# A minibinder at the strand and helix face of a SpoU-type methyltransferase

A phenylalanine sat on one of the target's helices, with a second close by in the adjoining loop. Together they formed an aromatic patch beside a β-strand. The target was a tRNA/rRNA methyltransferase SpoU type domain-containing protein from Alphaproteobacteria, and its partner was a 64-residue minibinder.

Target sequence: MKNLKQTFQKYNIPQNAIGIYGQHPCKSALLNTNRNFFLLCTTKHKIDYWKQFLSLQNINLKIALFEPSELDIITSSNNHQNIVLYVSKIYRKSLIEYLRNINQPNQKIVILDQLTDPQNVGSIIRSAFAFNFDAVCLLRNNSPTETPALIKASAGEIENINIIELGNLVQEIKLLKKK

Starting binder sequence: RRRRRRRRFTIIVVDITPNGDVYYRVFTFDPDTGEVTVKGTSDGDVAPPDFAFVRALLRDLRAR

The predicted pose of the binder on its target:
């Protein structure tokens, strides 16, 4: 039975990579060009589907075959839908970087402070995308790290919205007010 | 009933208009009681379109 350590060694996956699971989160991540893709793990009955999806997206990515029970162990979940995707974490822009690169003056931004539960942060990200927000801001010191649980709670929408990392809330709000 | 009291958290909704004006609302949520406090708009705005977003979000958080 394959395990996580053996898989990381065999495919030279960086230790800081994350394993996204679930069909919709993985499809969303594969469309995000700001991630590096390391390995797609799937089962015998799903491999042809994922080969076709990667081909249509012009993505060159190795596929590894796993048994469903091996995916249960790797994800600690029975809810992986026979897919695990190993990718880099999303780069979190600074507010200054974000504002310099916008091509429109109107912005809808939500800022989260003191929110540490990854389920709640993921849910907010999902809702922010659904309500056409341009960005979600997270504070460096009191927000969760990017984990598979956070990504799944966002229903893949973390891939489709700008994530901004703020240092000091008061100073960053002053920056917004000053233009 | 011995659970550690969770911190209140804050959601700030910021709307930057095409003219560059900045409007914001500050929502403070108590995860233990489900209570919401609304503070700090830049002017006496009517309910912004994003109030539905905060309402939907708070409904999800309270159900957890």
């Amino acid at each position: 039975m394959k395990n996580l350590k053996q898989t990381f060694q065999k495919y030279n996956i960086p230790q800081n990579a994350i394993g996204i699971y679930g069909q919709h989160p993985c499809k969303s991540a594969l469309l995000n060009t700001n991630r590096n893709f390391f390995l797609l793990c799937t089962t015998k009955h799903k491999i042809d589907y994922w080969k076709q999806f990667l081909s249509l997206q012009n993505i060159n990515l190795k596929i590894a075959l796993f048994e469903p029970s091996e995916l249960d162990i790797i994800t600690s979940s029975n809810n992986h839908q026979n897919i695990v995707l190993y990718v880099s974490k999303i780069y979190r822009k600074s507010l200054i970087e974000y504002l310099r690169n916008i091509n429109q003056p109107n912005q809808k931004i939500v800022i989260l402070d003191q929110l540490t539960d990854p389920q709640n942060v993921g849910s907010i990200i999902r809702s922010a995308f659904a309500f056409n927000f341009d960005a979600v801001c997270l504070l460096r010191n009191n927000s969760p790290t990017e984990t598979p649980a956070l990504i799944k709670a966002s229903a893949g929408e973390i891939e489709n919205i700008n994530i901004i990392e703020l240092g000091n809330l008061v100073q960053e709000i002053k920056l917004l007010k000053k233009k | 009933r011995r659970r550690r009291r969770r911190r209140r958290f804050t959601i700030i909704v910021v709307d930057i208009t095409p003219n560059g004006d900045v409007y914001y609302r500050v929502f403070t949520f108590d995860p233990d009681t489900g209570e919401v406090t609304v503070k700090g708009t830049s002017d006496g705005d009517v309910a912004p379109p994003d109030f539905a977003f905060v309402r939907a979000l708070l409904r999800d958080l309270r159900a957890r």

All structures and outcomes described here were predicted by computation, and none was measured. Below, residues numbered up to 64 belong to the binder, and those from 99 upward to the target.

In the starting model, the binder's first strand ran alongside the target's, making backbone hydrogen bonds to Gln107, Ile109, Ile111 and Asp113. The binder's helix lay over Ile124 and the aromatic pair, Phe131 and Phe133. Each round applied mutations to the best design so far and was judged against it, and only gains were carried forward.

## The aromatic patch and the paired strand

Round 1, Phe9→Lys + Phe53→Lys, gave a predicted loss. The binder's Phe53 had nestled among the target's Val110, Ser127, Ala128, Phe131 and Phe133. Lysine kept only Phe131, adding a hydrogen bond to its backbone, while Lys9 held Leu115 but lost Gln114. A flexible, charged chain probably made a poor substitute for a ring in this largely nonpolar hollow, though either mutation could have contributed.

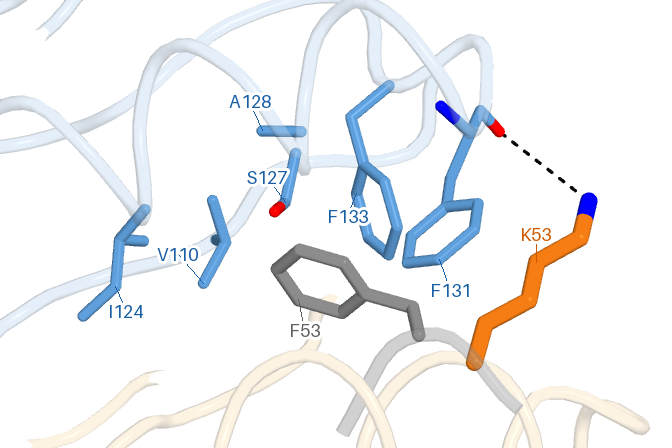
Phe53→Lys near the target's Val110, Ser127, Phe131 and Phe133, with the old side chain in gray, the new one in orange and target residues in blue. These views use one predicted model apiece and draw its polar contacts as dashes; the discussion ignores those that don't recur across predictions.

With Val13→Ile + Val22→Ile, the design in round 2 was expected to be a weaker binder. Position 13 still rested on the target's Phe133 and position 22 on Leu176, and the binder's Asp60 gained a hydrogen bond to Ser123. These contacts did not explain the loss.

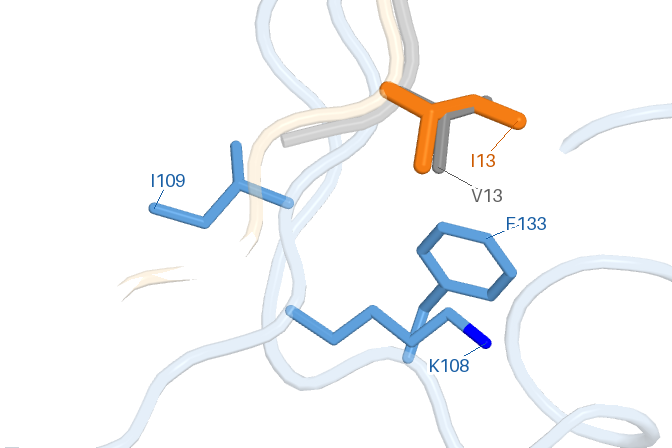
Val13→Ile beside the target's Lys108, Ile109 and Phe133.

Round 3 combined Val14→Leu + Ala52→Phe, for a predicted loss. Leu14 kept valine's backbone bond to Ile109 and its contact with Leu176, and added packing against Ile109. Phe52 met Phe131, as alanine had, while the binder's Tyr24 lost its hydrogen bond to Lys177. One possible cost was that leucine lacks the branch at the β-carbon that suits valine to strands.

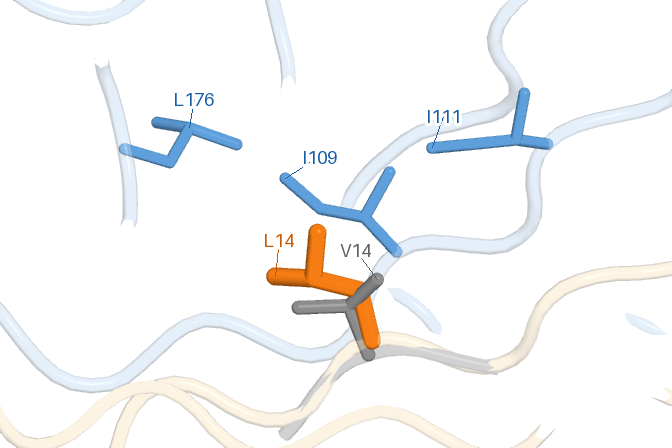
Val14→Leu among the target's Ile109, Ile111 and Leu176.

In round 4, Val14→Trp + Phe53→Ile produced a large predicted loss. The binder could no longer be placed reliably on the target, so no new contacts could be read. Tryptophan may have crowded the space by Leu176, and isoleucine may have underfilled the hollow by Phe131 and Phe133.

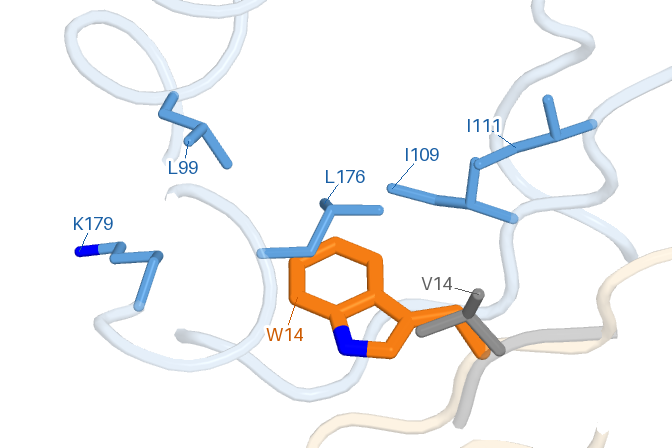
Val14→Trp with the target's Leu99, Ile109, Ile111, Leu176 and Lys179.

## The helix face and the flanking loops

Round 5, Arg6→Asp + Leu57→Val, gave a predicted gain, and both mutations entered the best design so far. Valine lay against the target's Ile124 just as leucine had, so a shorter nonpolar side chain could still reach it. Loop position 6 had no lasting target contact with either charge, and the binder's Tyr24 lost its hydrogen bond and packing with Lys177. The reason for the gain was not evident from the contacts.

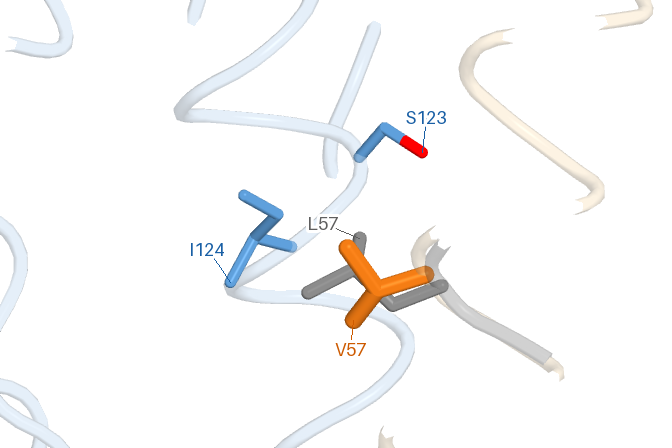
Leu57→Val next to the target's Ser123 and Ile124.

After Val13→Lys + Phe53→His in round 6, the design was expected to be a much weaker binder. No dependable arrangement of the complex emerged. Both original residues had touched the target's Phe133, one from the strand and one from the helix. Burying a charge and a polar ring there would plausibly cost favorable interactions with water and offer little in return.

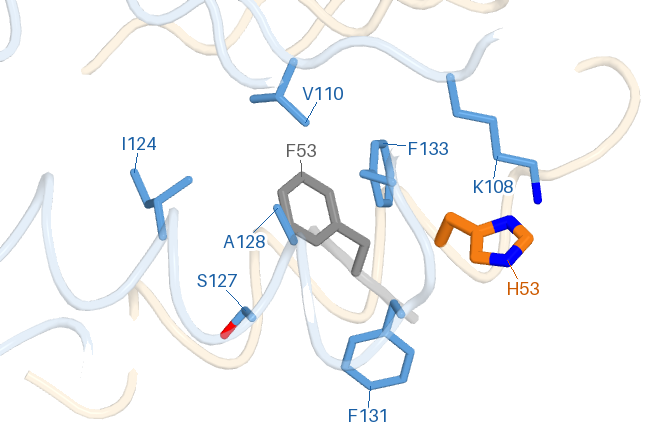
Phe53→His amid the target's Val110, Ser127, Ala128, Phe131 and Phe133.

Ile16→Tyr + Ala52→Val, in round 7, brought a large predicted loss. Tyr16 preserved the backbone bond and packing with Gln107 and also reached Leu99 and Lys179, while Val52 stayed on Phe131. Nothing in these contacts accounted for so large a drop, but they showed that touching more of the target need not improve a design.

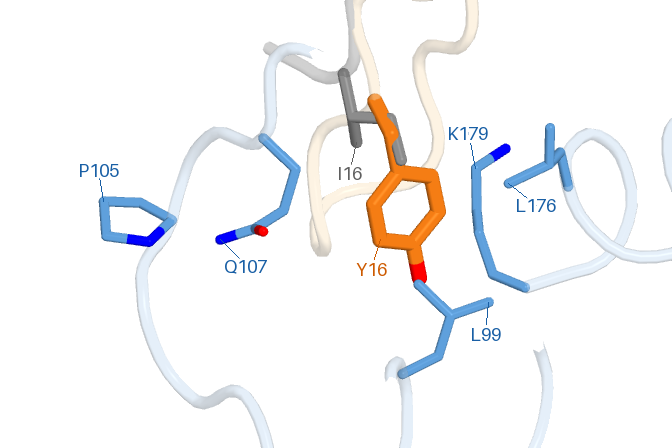
Ile16→Tyr near the target's Leu99, Gln107 and Lys179.

Round 8 introduced Pro18→Ala + Val38→Leu, and the result was expected to be a stronger binder. It became the best design so far. Pro18 had leaned on the target's Asn106, whereas alanine settled against Pro105 and hydrogen-bonded to Asn106 through its backbone. Replacing proline frees a backbone amide and relaxes the chain, which may have let this loop fit better. The binder's Val14 also gained packing with Ile109. Position 38, in the third strand, made no persistent target contact before or after, although an effect through the binder's own fold could not be excluded.

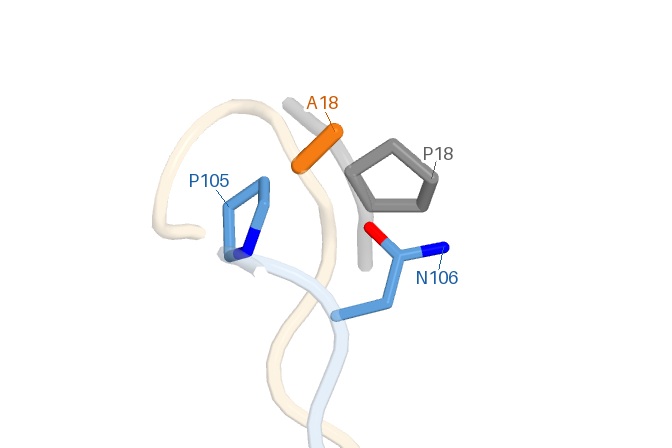
Pro18→Ala beside the target's Pro105 and Asn106.

For Thr10→Ser + Phe53→Met, round 9 returned a predicted loss. Ser10 retained the backbone bond to Asp113. Methionine reached most of phenylalanine's partners but missed Ala128, and the binder's Ile11 came away from Leu112. Nonpolar character alone seemed insufficient at position 53, where a broad, rigid ring probably fitted better, though the serine may have shared the blame.

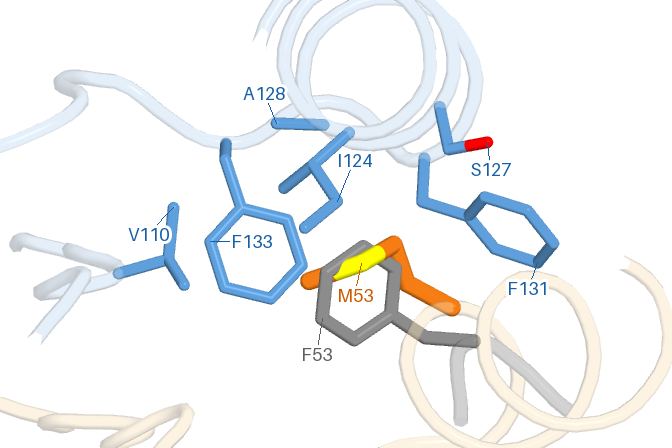
Phe53→Met among the target's Val110, Ser127, Ala128, Phe131 and Phe133.

## The two faces of the binder's first strand

Round 10, Val13→Ile + Val14→Ile, left predicted binding about unchanged, so the valines stayed. Ile13 remained on Phe133. Ile14 kept the backbone bond to Ile109 and the contact with Ile111, trading packing against Ile109 for Leu176. Isoleucine is nonpolar and β-branched like valine, which likely explained the tolerance.

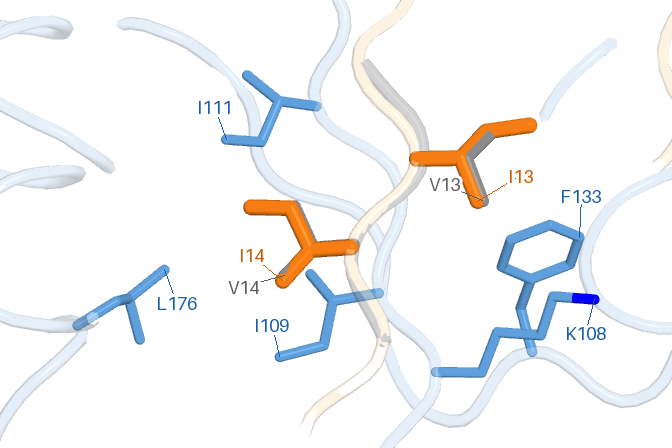
Val13→Ile + Val14→Ile with the target's Ile109, Ile111, Phe133 and Leu176.

The design from round 11, carrying Ile11→Gln + Val14→Met, was expected to be a far weaker binder. Its position on the target was too uncertain to interpret. Ile11 had covered the target's Leu112, and Val14 had fitted against Ile109 and Ile111. Both replacements removed β-branching, and glutamine added polarity, so the strand's shape and its packing may both have suffered.

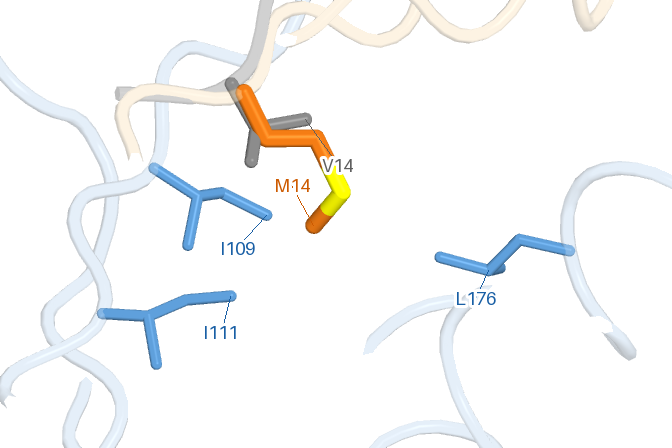
Val14→Met near the target's Ile109, Ile111 and Leu176.

In round 12, Arg4→Lys + Ile11→Thr led to a large predicted loss. Position 4 only grazed the target, around Asp117, in either form. Thr11 touched Val110 instead of Leu112, and the binder's Val14 shifted from Ile111 to Leu176. Because threonine is also β-branched, the result suggested that position 11 needed nonpolar bulk as well, although that mutation was not tested alone.

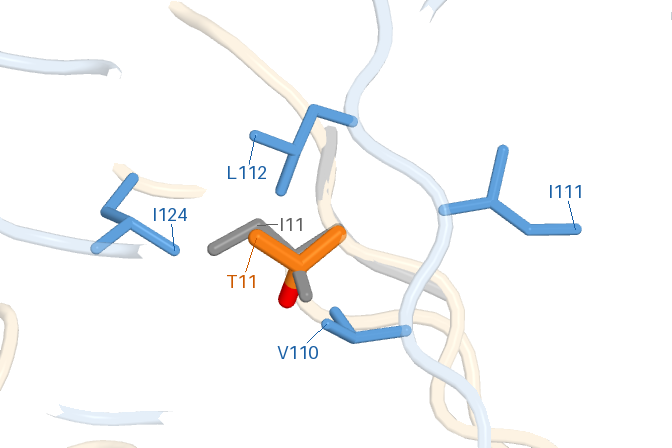
Ile11→Thr beside the target's Val110, Ile111, Leu112 and Ile124.

Round 13 paired Val14→Tyr + Ile16→Gln, and the predicted loss was large. Both positions kept their backbone bonds. Tyr14 lay against Ile109 and Leu176 and hydrogen-bonded to the Leu176 backbone, but gave up Ile111. Gln16 lost the packing with Gln107, and the binder's Val22 parted from Leu176. The new hydrogen bond apparently did not repay the disturbed packing.

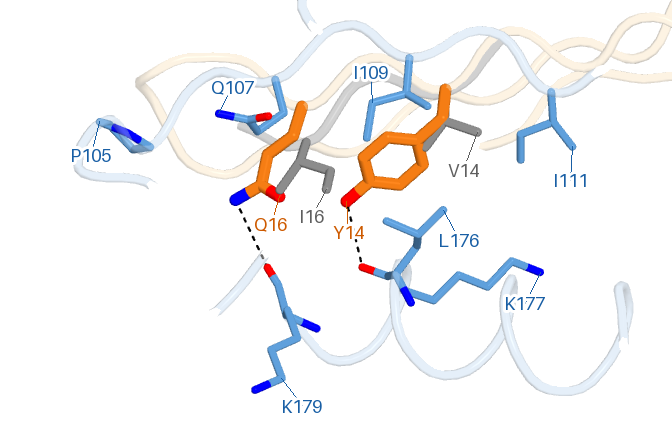
Val14→Tyr + Ile16→Gln among the target's Gln107, Ile109, Ile111 and Leu176.

## The second strand and the rim of the site

Asp15→Trp + Val22→Ser made up round 14 and gave a predicted loss. Trp15 rested on the target's Lys108 as aspartate had, but without a complementary charge. Ser22 stayed against Leu176 and added a hydrogen bond to its backbone, while the binder's Val14 exchanged packing with Ile109 and Ile111 for Leu176. The missing charge or the poorer nonpolar fit could each have mattered.

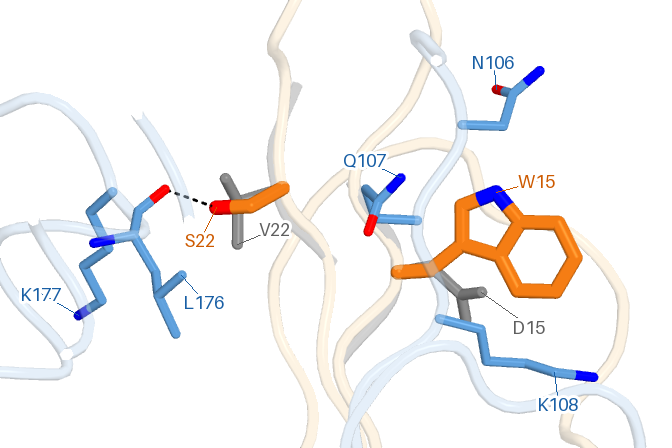
Asp15→Trp + Val22→Ser near the target's Lys108, Leu176 and Lys177.

With Ile12→Ala + Tyr24→Asp in round 15, the design was expected to be a weaker binder. Tyr24 had only brushed Lys177, whereas aspartate formed a salt bridge with it and touched Ile173. Ala12 kept its backbone bond and packing with Ile111 but no longer reached Leu169, and the side chain of Val14 left Ile109 and Ile111 for Ile173. The lost packing probably outweighed the new charge pair.

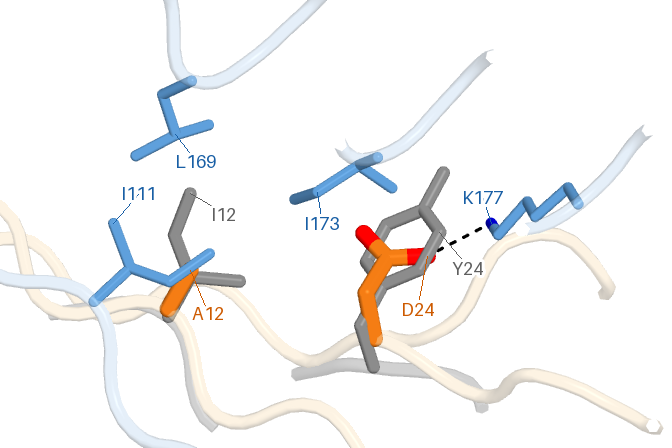
Ile12→Ala + Tyr24→Asp with the target's Ile111, Leu169, Ile173 and Lys177.

Round 16, Ile11→Arg + Gly20→Pro, ended in a large predicted loss, with no trustworthy model of the complex. Arginine put a charge where isoleucine had met Leu112, in keeping with the poor showing of other polar residues there. Proline may also have strained the second strand, where the flexible Gly20 had lightly touched Lys179.

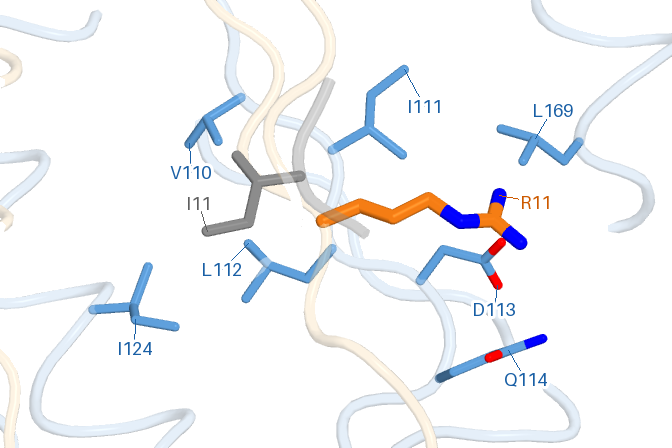
Ile11→Arg, overlaid on the earlier design's pose, near the target's Val110, Leu112, Gln114 and Ile124.

In round 17, Gly20→Lys + Ala56→Val yielded a predicted loss. Glycine's faint contact with Lys179 gave way to no stable contact at all, and Val56 sat on Phe131 as alanine had. The contacts explained little. The cost may have lain within the binder, since glycine allows unusual backbone angles and valine suits helices less well than alanine.

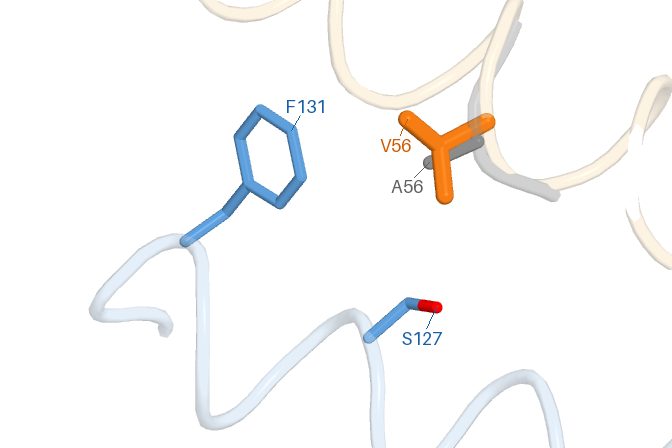
Ala56→Val beside the target's Ser127 and Phe131.

Val13→Ile + Arg64→Gln, in round 18, made no appreciable difference to predicted binding and was not kept. Ile13 again met Phe133, and Val14 lost its packing with Ile109. Gln64 skimmed Gln119 and Asn120, where arginine had held no lasting contact. Having appeared in two neutral pairs, Ile13 seemed tolerable, which cast some suspicion on Val22→Ile in round 2.

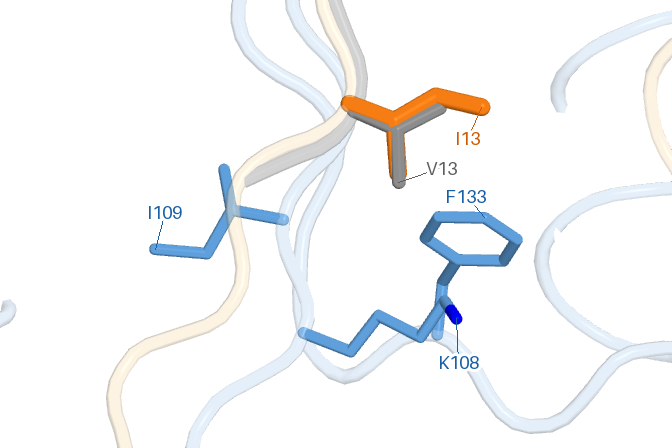
Val13→Ile with the target's Lys108, Ile109 and Phe133.

## The interface as a whole

The best design overall came from round 8 and carried Arg6→Asp + Pro18→Ala + Val38→Leu + Leu57→Val. It was expected to be a much stronger binder than the starting design, and its interface was modelled with confidence.

Final binder sequence: RRRRRDRRFTIIVVDITANGDVYYRVFTFDPDTGEVTLKGTSDGDVAPPDFAFVRAVLRDLRAR

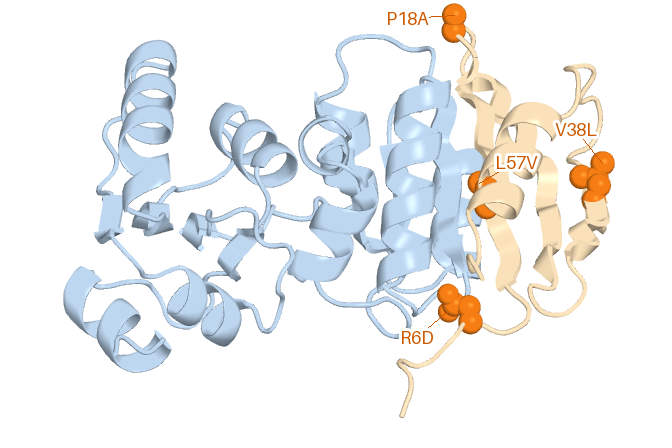
The whole final complex, with the target in pale blue, the binder in pale orange and the side chains that differ from the start as orange spheres.

Because mutations came in pairs, preferences at single positions remained inferences. The predictions favored a binder strand joined through the backbone of positions 10, 12, 14 and 16 to the target's Asp113, Ile111, Ile109 and Gln107. Its preferred side chains were nonpolar and β-branched: isoleucine at 11 against Leu112, at 12 against Ile111 and Leu169, and at 16 against Gln107, with valine or isoleucine at 13 and 14.

On the helix, they favored phenylalanine at 53 in the hollow by Phe131 and Phe133, small alanines at 52 and 56 against Phe131, and valine at 57 on Ile124. Around the rim, the favored design had Ala18 bonded through its backbone to Asn106, glycine at 20, Val22 on Leu176, and salt bridges from Asp50 to Lys108 and from Asp60 to Arg126.

The predictions went against designs with polar or charged residues at 11, 13 or 53, aliphatic substitutes for Phe53, a shortened side chain at 12, or larger ones at 52 and 56. They also disfavored leucine, methionine or an aromatic ring at 14, and new hydrogen bonds or salt bridges obtained at the expense of nonpolar packing along the paired strand.